The binder covers a strongly basic surface on its target, a run of helix followed by a loop, where arginines and lysines surround a few greasy and aromatic side chains. The target is the putative HNH nuclease YajD from Bacillota, and the sequence shown may be only one domain of it.

Target sequence: MAVKKQCNHAGCKTLIDYRQKYCGKHKAEQTTVKREERKQSEGKYFQFYQSRTWRKASYLYRLNHPVCEDCLEEGLIRKADVVDHEIEIKDDWTKRLDESNFRSLCHAHHNSKTANERQRRKKSTPLS

The binder is a 70-residue minibinder, and the first baseline was this design.

Starting binder sequence: QLTEEQMERVMEFRVESFEEFAEEFGPDEAEEALEEFEEEMEEHEQYEVFSRAYRKERRYMREFLRRMRQ

Here is the predicted structure of the unmutated complex.
């Protein structure tokens, strides 16, 4: 007594188990499409962070902001190890080289910010 | 308000960051970055207040580049 539904692919009439999202054909296609889309998006951002343009911009920013800005707000003087974007470049690509969108951080504060952003995104993601 | 000791630590961090850049990109590109940094510092509102410290930093950075080129 298996409950059936239509495959979620637009125009597909194949009946599948209600717990599945796609039929076998479209499941394979969706896996391939999602893998390719992720590779392209991640490749663009990964390549940007490896680019000479970014590395020069971030080092120049750190010459002007050599102290972790979060530590400085806490009254501490610790070396900045990385330059981070206030607005993620995946959320606004046009601000990737805008110095107003930069913040110099030590590894500890950078790691804490990354962990907090993952938590915040889980809470703010619609589930319906 | 930075103390003199804190200012020296900030200077050390800046020089370390510059040395890392020079080792990664070479002395010629590092010299170009130093020139860009000097131009940005001259436009900074606090340049006149910290100009002596900035000249000391530049001297250390230039010495580092000279050693790399030997």

Every structure and every outcome described here was computed; nothing has been measured at the bench, so the effects are predictions only.

On the target, the helical part of the site comprises R52, R55, K56, Y59, L60, R62, L63 and N64, and the loops add P66, V67, G75, I77, K79 and A80. The binder met this surface mostly with its first helix. Near the start of that helix, Q6, R9, V10, F13 and R14 lay over the target's I77, P66, V67 and L63. Further along, E20 formed salt bridges with the target's R62 and K79, and E24 with R55, while F21 and F25 rested on the helix around K56, Y59, R52 and R55. The binder's second helix added E29, in a salt bridge with the target's R52, as well as F37 and E40 near L60, L63 and N64.

The first mutant carried Q6->I, and it was predicted to be harmless, neither better nor worse than the baseline. Q6 sits early in helix 1 against the target's I77, and I6 kept that contact. Isoleucine is greasier than glutamine, but I77 seems to have accepted either. The baseline was unchanged.

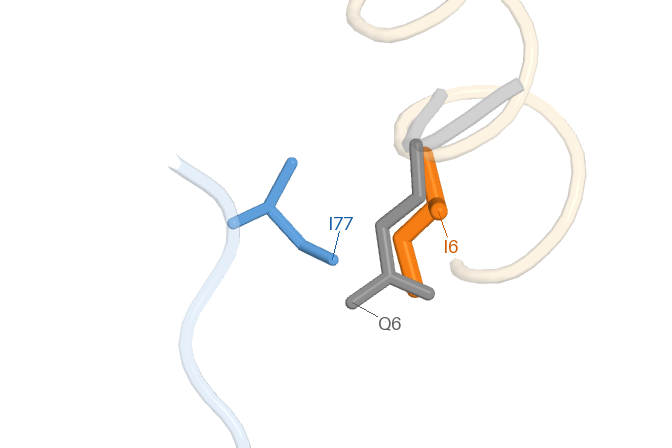
The Q6->I substitution, with the old side chain in gray, the new one in orange and the target's I77 in blue. Throughout, dashed lines are the polar contacts of just the one model drawn; the text goes by what most predictions agree on, which may be fewer bonds.

Next came V10->E + R14->D + E24->A + F37->Y, and this mutant underperformed the baseline in silico by a wide margin. In the baseline, V10 lay on the target's P66 and V67, R14 reached L63 and P66, E24 held a salt bridge with R55, and F37 rested on L63 and N64. The model could not place the mutant with any confidence, so its new contacts cannot be read. One plausible factor is that E10 and D14 would bring charge to a largely nonpolar patch, but the four substitutions were not separated. The baseline stayed in place.

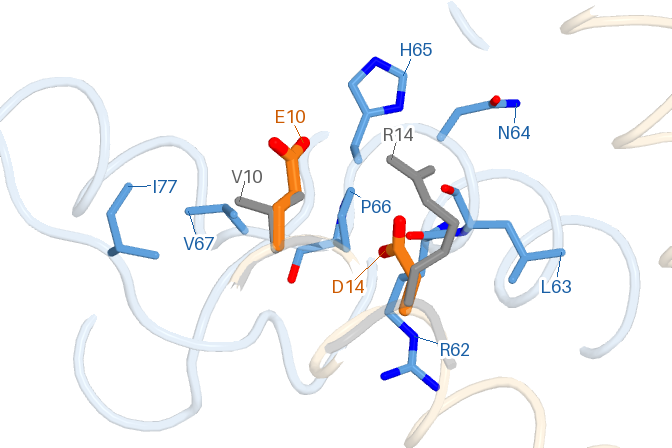
V10->E and R14->D, with the mutant laid onto the earlier design's pose, near the target's R62, L63, N64, H65, P66, V67 and I77.

The M41->F mutant outperformed the baseline in silico and became the new baseline. The contacts do not explain why. M41, in helix 2, had only grazed the target's N64, and F41 made no lasting contact with the target at all. Elsewhere, the binder's F21 gained the target's L60 and E24 gained Y59, while R14 lost its hold on L63, including a hydrogen bond to that residue's backbone.

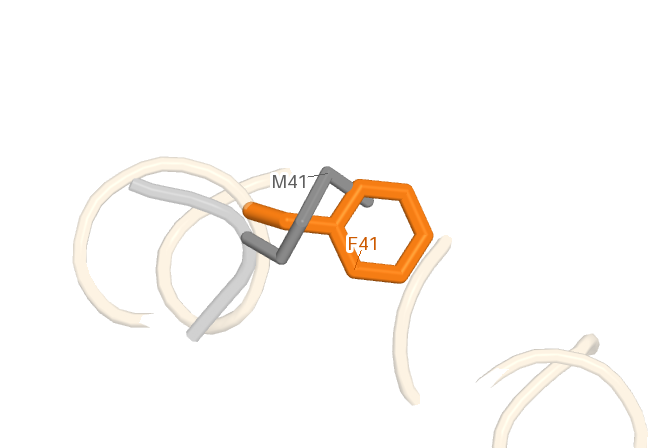
The M41->F substitution, with the old binder laid onto the new pose; no target residue is close enough to be drawn.

In L2->N + A33->M, one substitution fell in the loop before helix 1 and the other in helix 2. Predicted binding was weaker than the baseline's. L2 had been only marginally near the target's I77, and N2 lost even that. M33, by contrast, gained contact with the target's K56, Y59, L60 and L63, where A33 had made little. Other contacts went missing: Q6 left I77, V10 left V67 and F21 left L60. The larger side chain at 33 may have cost more than it brought, though L2->N came with it and the blame cannot be divided. The baseline was retained.

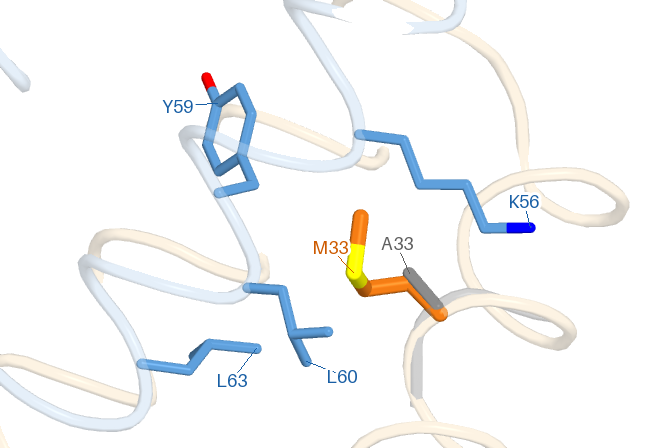
The A33->M substitution, with the old binder laid onto the new pose, near the target's K56, Y59, L60 and L63.

F25->Q, at the far end of helix 1, was predicted to be harmful. F25 had spread over the target's R52, R55, K56 and Y59; Q25 kept only R55, and the whole pose shifted. E24 lost its salt bridge with R55 and its contact with Y59, and F21 lost L60. New contacts from R14 to L63 and from E32 to K56 did not make up the difference. Because this substitution was made alone, the predicted loss belongs to it, probably because glutamine lacks the broad aromatic face that F25 laid across these residues. The baseline did not move.

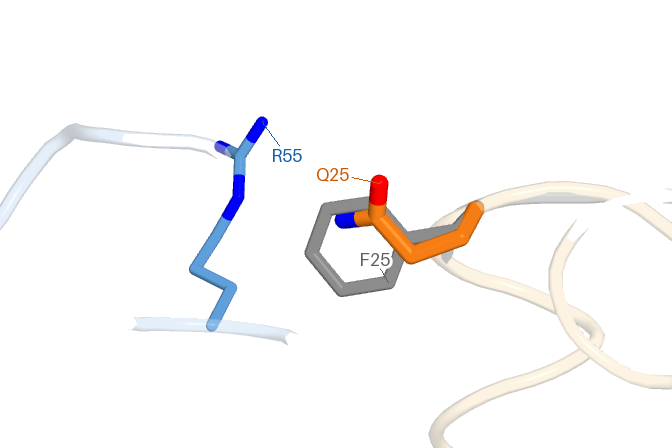
The F25->Q substitution, with the old binder laid onto the new pose, near the target's R55.

The mutant F13->L + S17->D was predicted to diminish binding. F13 had touched the target's P66, I77, R78 and K79, whereas L13 kept only K79. S17 had sat at the edge of R62, L63, P66 and K79, and D17 formed a salt bridge with K79. That gain came with losses next door: E20 gave up its salt bridges with both R62 and K79, and E16 no longer touched K79. The new acid may simply have competed with acids already serving the same basic residues. The earlier design remained the baseline.

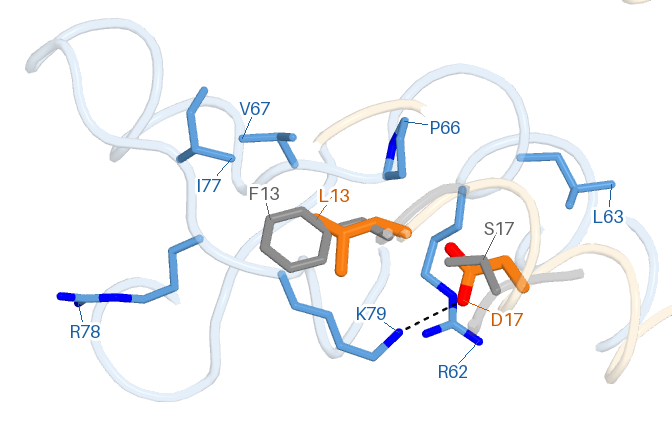
F13->L and S17->D near the target's R62, L63, P66, V67, I77, R78 and K79.

S17->I, tried by itself, was predicted to boost binding, and it was carried forward as the new baseline. Where S17 had made only marginal contact, I17 settled against the target's R62, L63 and P66. Isoleucine's greasy bulk probably suits L63 and P66 better than a small polar serine does. Nearby, E16 gained a salt bridge with K79, and E24 exchanged its looser contact with Y59 for a hydrogen bond.

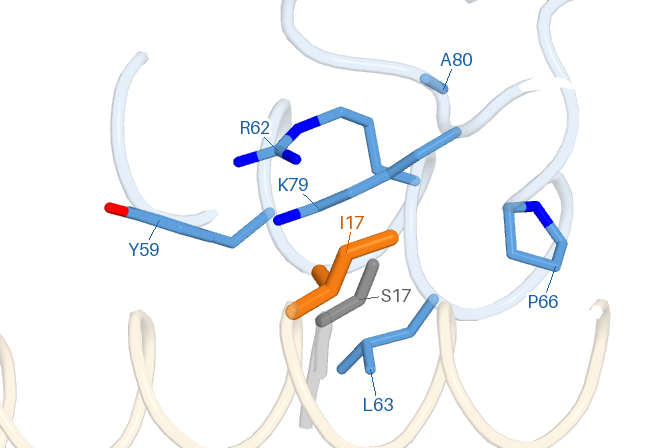
The S17->I substitution near the target's Y59, R62, L63, P66, K79 and A80.

F13->A removed a large aromatic side chain from helix 1, and predicted binding was essentially unchanged. A13 still touched the target's P66 and K79 but lost I77 and R78. V10 gained contact with I77, which may have offset part of the loss. The baseline was kept.

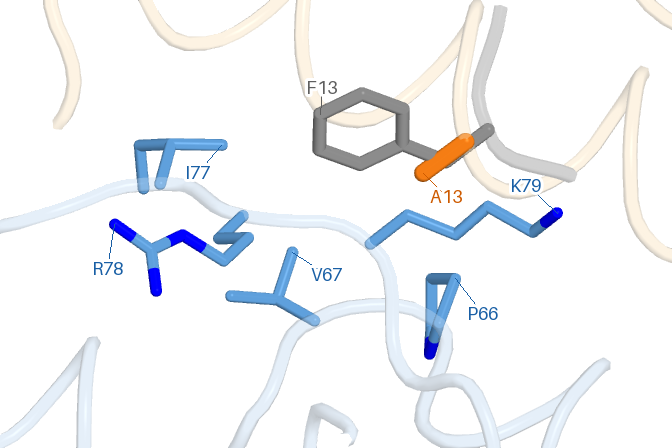
The F13->A substitution near the target's P66, V67, I77, R78 and K79.

The same alanine returned in F13->A + E40->S + H44->S + E48->P. This mutant outperformed the baseline in silico and replaced it. A13 again kept P66 and K79, and V10 again picked up I77, while F37 lost L63. E40 had only skimmed the target's N64, and S40 did not touch it; positions 44 and 48 made no lasting contact before or after. Since F13->A alone had made no difference on this same baseline, the predicted gain seems to depend on the other three substitutions or on the combination. The contacts do not show how.

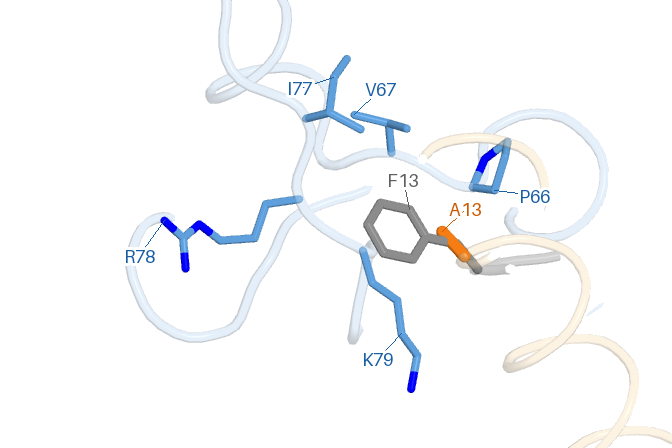
The F13->A substitution, here made together with E40->S, H44->S and E48->P, near the target's P66, V67, I77, R78 and K79.

E24->R + E29->D was predicted to be harmful. E24 had held a salt bridge with the target's R55 and a hydrogen bond to Y59; R24 instead placed a positive charge beside the positive R55. D29 kept the salt bridge with R52 but lost the one E29 had made with K56, and F21 lost L60. The like charges at R55 are a likely contributor, though the pair was not split. The baseline held.

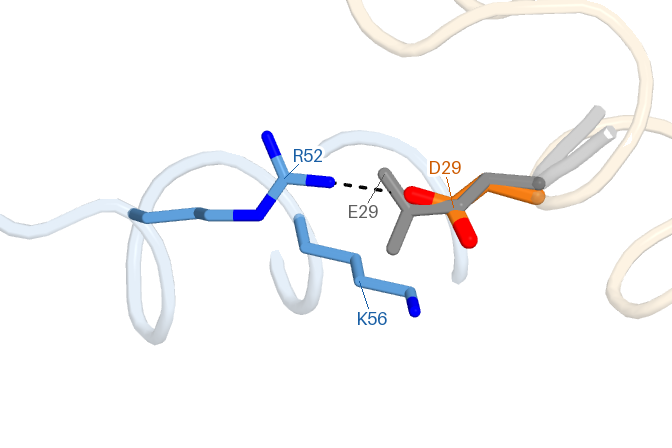
The E29->D substitution near the target's R52 and K56.

With A13->L + E16->P + E20->R + F25->Y, predicted binding was far weaker. L13 kept the target's K79 but lost P66, and P16 lost all contact with K79. R20 still lay on Y59, but E20's salt bridges with R62 and K79 were gone. Y25 kept R52 and K56, gained a hydrogen bond to the backbone of K56, and lost R55 and Y59. Reversing the charge at 20, so that arginine faced R62, probably hurt, but four changes at once leave each one's share unknown. The baseline was not replaced.

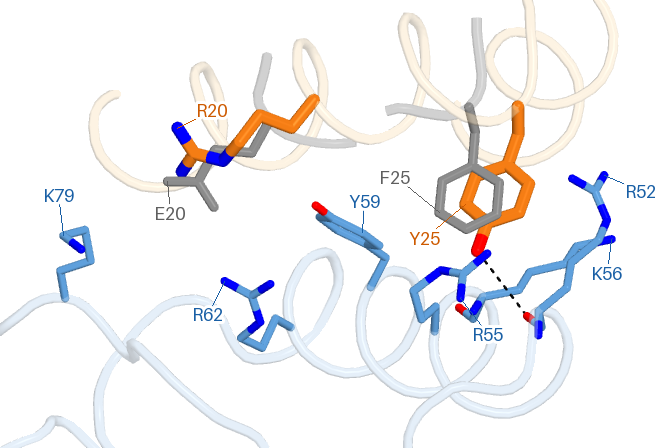
F25->Y and E20->R near the target's R52, R55, K56, Y59, R62 and K79.

L2->R + E16->D was predicted to be harmless, level with the baseline. R2 made no lasting contact with the target. D16 stayed against K79 but no longer formed the salt bridge, perhaps because aspartate is shorter. The baseline carried on as before.

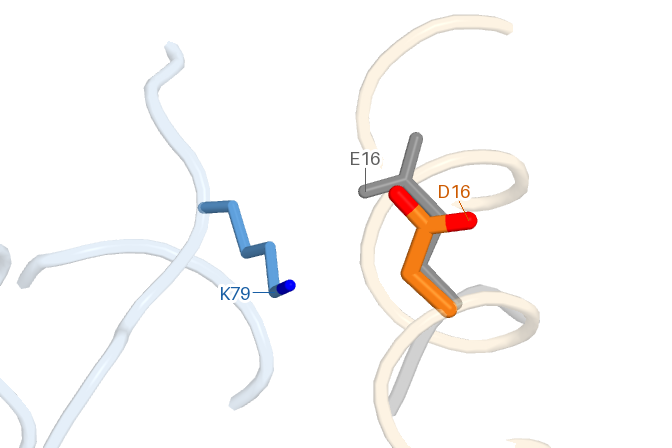
The E16->D substitution, here made together with L2->R, near the target's K79.

R14->W + E29->F underperformed the baseline in silico. W14 kept R14's contacts with the target's L63 and P66 and added a hydrogen bond to the backbone of L63, so the contacts at 14 do not account for the loss. F29 gave up both of E29's salt bridges, with R52 and K56, and merely rested on K56, while F21 lost K56. A nonpolar ring may be a poor match for two basic residues, but the two substitutions were not tested apart. The baseline stood.

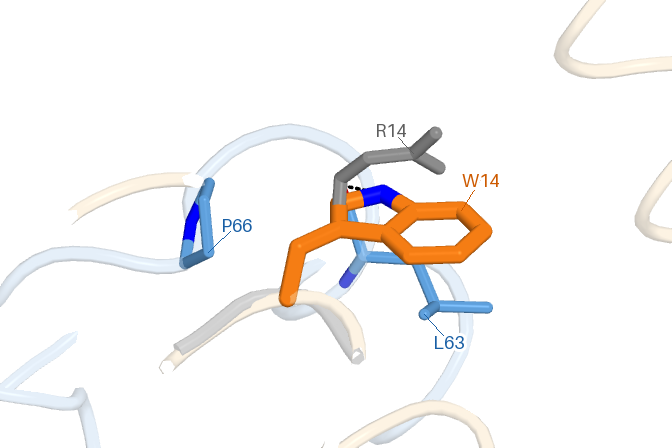
The R14->W substitution near the target's L63 and P66.

I17->Y + A33->L was predicted to be strongly harmful. Y17 gained hydrogen bonds to the backbones of the target's P66 and A80 and touched Y59, but it lost L63. L33 settled on L60 and L63, and E36 and F37 also gained contacts there. Meanwhile R9 lost I77, A13 lost P66 and E16 lost its packing against K79. Both new side chains were larger, and that bulk may have disturbed their neighbors; which mattered more is unknown. The baseline was unaltered.

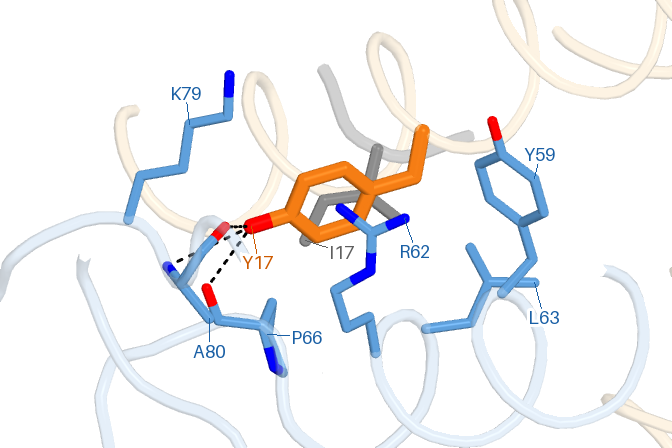
The I17->Y substitution near the target's Y59, R62, L63, P66, K79 and A80.

The V10->L + E29->Q mutant matched the baseline in predicted binding. L10 stayed on V67 and exchanged I77 for P66, one nonpolar contact for another. Q29 replaced the salt bridges to R52 and K56 with a hydrogen bond to K56, so a polar, uncharged side chain appeared tolerable there. The baseline was left as it was.

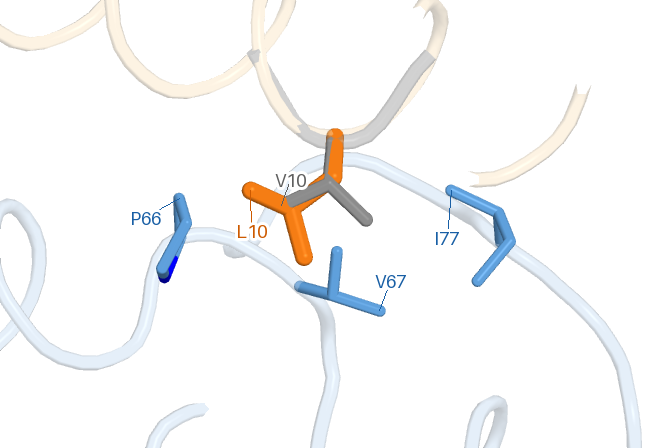
The V10->L substitution near the target's P66, V67 and I77.

E16->D was then made alone, and predicted binding again showed no real change. D16 kept its contact with the target's K79 without the salt bridge, and F21 lost K56. The negative charge near K79 was still present, which may be why the shorter side chain cost so little. The baseline remained.

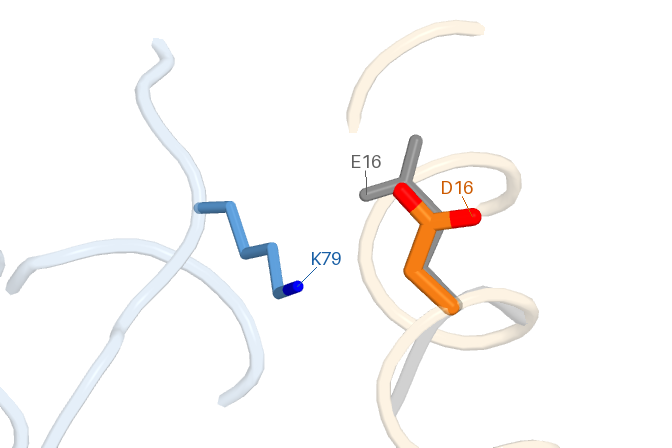
The E16->D substitution, made alone, near the target's K79.

R14->L + E38->V was predicted to be helpful, and it became the new baseline. L14 kept the same two target neighbors as R14, L63 and P66, and a nonpolar side chain probably suits them well. Position 38, in helix 2, had no lasting contact with the target before or after, and F18 lost L63. The gain belongs to the pair, as neither substitution was tried alone.

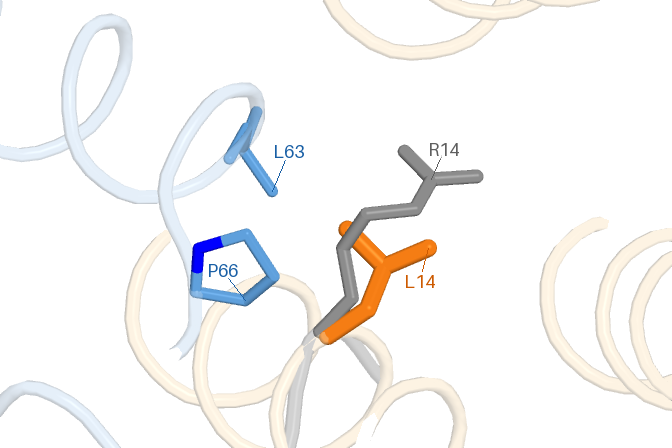
The R14->L substitution near the target's L63 and P66.

That mutant was the best design overall, with predicted binding far stronger than the starting design's. It combined R14->L, E38->V, M41->F, S17->I, F13->A, E40->S, H44->S and E48->P.

Best binder sequence: QLTEEQMERVMEALVEIFEEFAEEFGPDEAEEALEEFVESFEESEQYPVFSRAYRKERRYMREFLRRMRQ

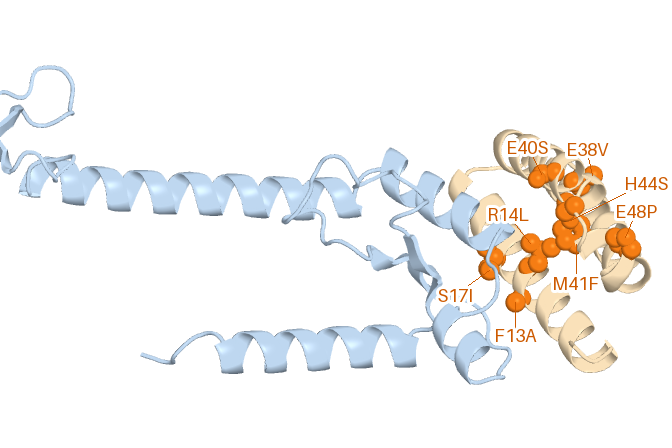
The whole complex, with the target in pale blue, the binder in pale orange, and the side chains that differ from the start shown as orange spheres.

For this target, the predictions favor a first helix that is greasy where it meets L63, P66, V67 and I77, and acidic where it meets the arginines and lysines. At binder position 17, isoleucine has the clearest support. Leucine at 14 looks promising but was tested only with E38->V. Position 10 appears to accept valine or leucine, 6 accepts glutamine or isoleucine, and 13 does not need a large ring. Position 25 favors phenylalanine across R52, R55, K56 and Y59, and F21 beside it is worth keeping, though it was never varied.

Among the acids, E20 faces R62 and K79, and E24 faces R55; arginine at either position appeared only in losing combinations and is best avoided. Position 16 tolerates glutamate or aspartate near K79. Position 29 suits glutamate and seems to tolerate glutamine, while phenylalanine there came with a predicted loss. Larger side chains at 33 also appeared only in losing mutants, despite added contacts, so alanine is the safer choice. Finally, M41->F improved the prediction without touching the target, a reminder that positions away from the interface can matter and that counting contacts alone can mislead.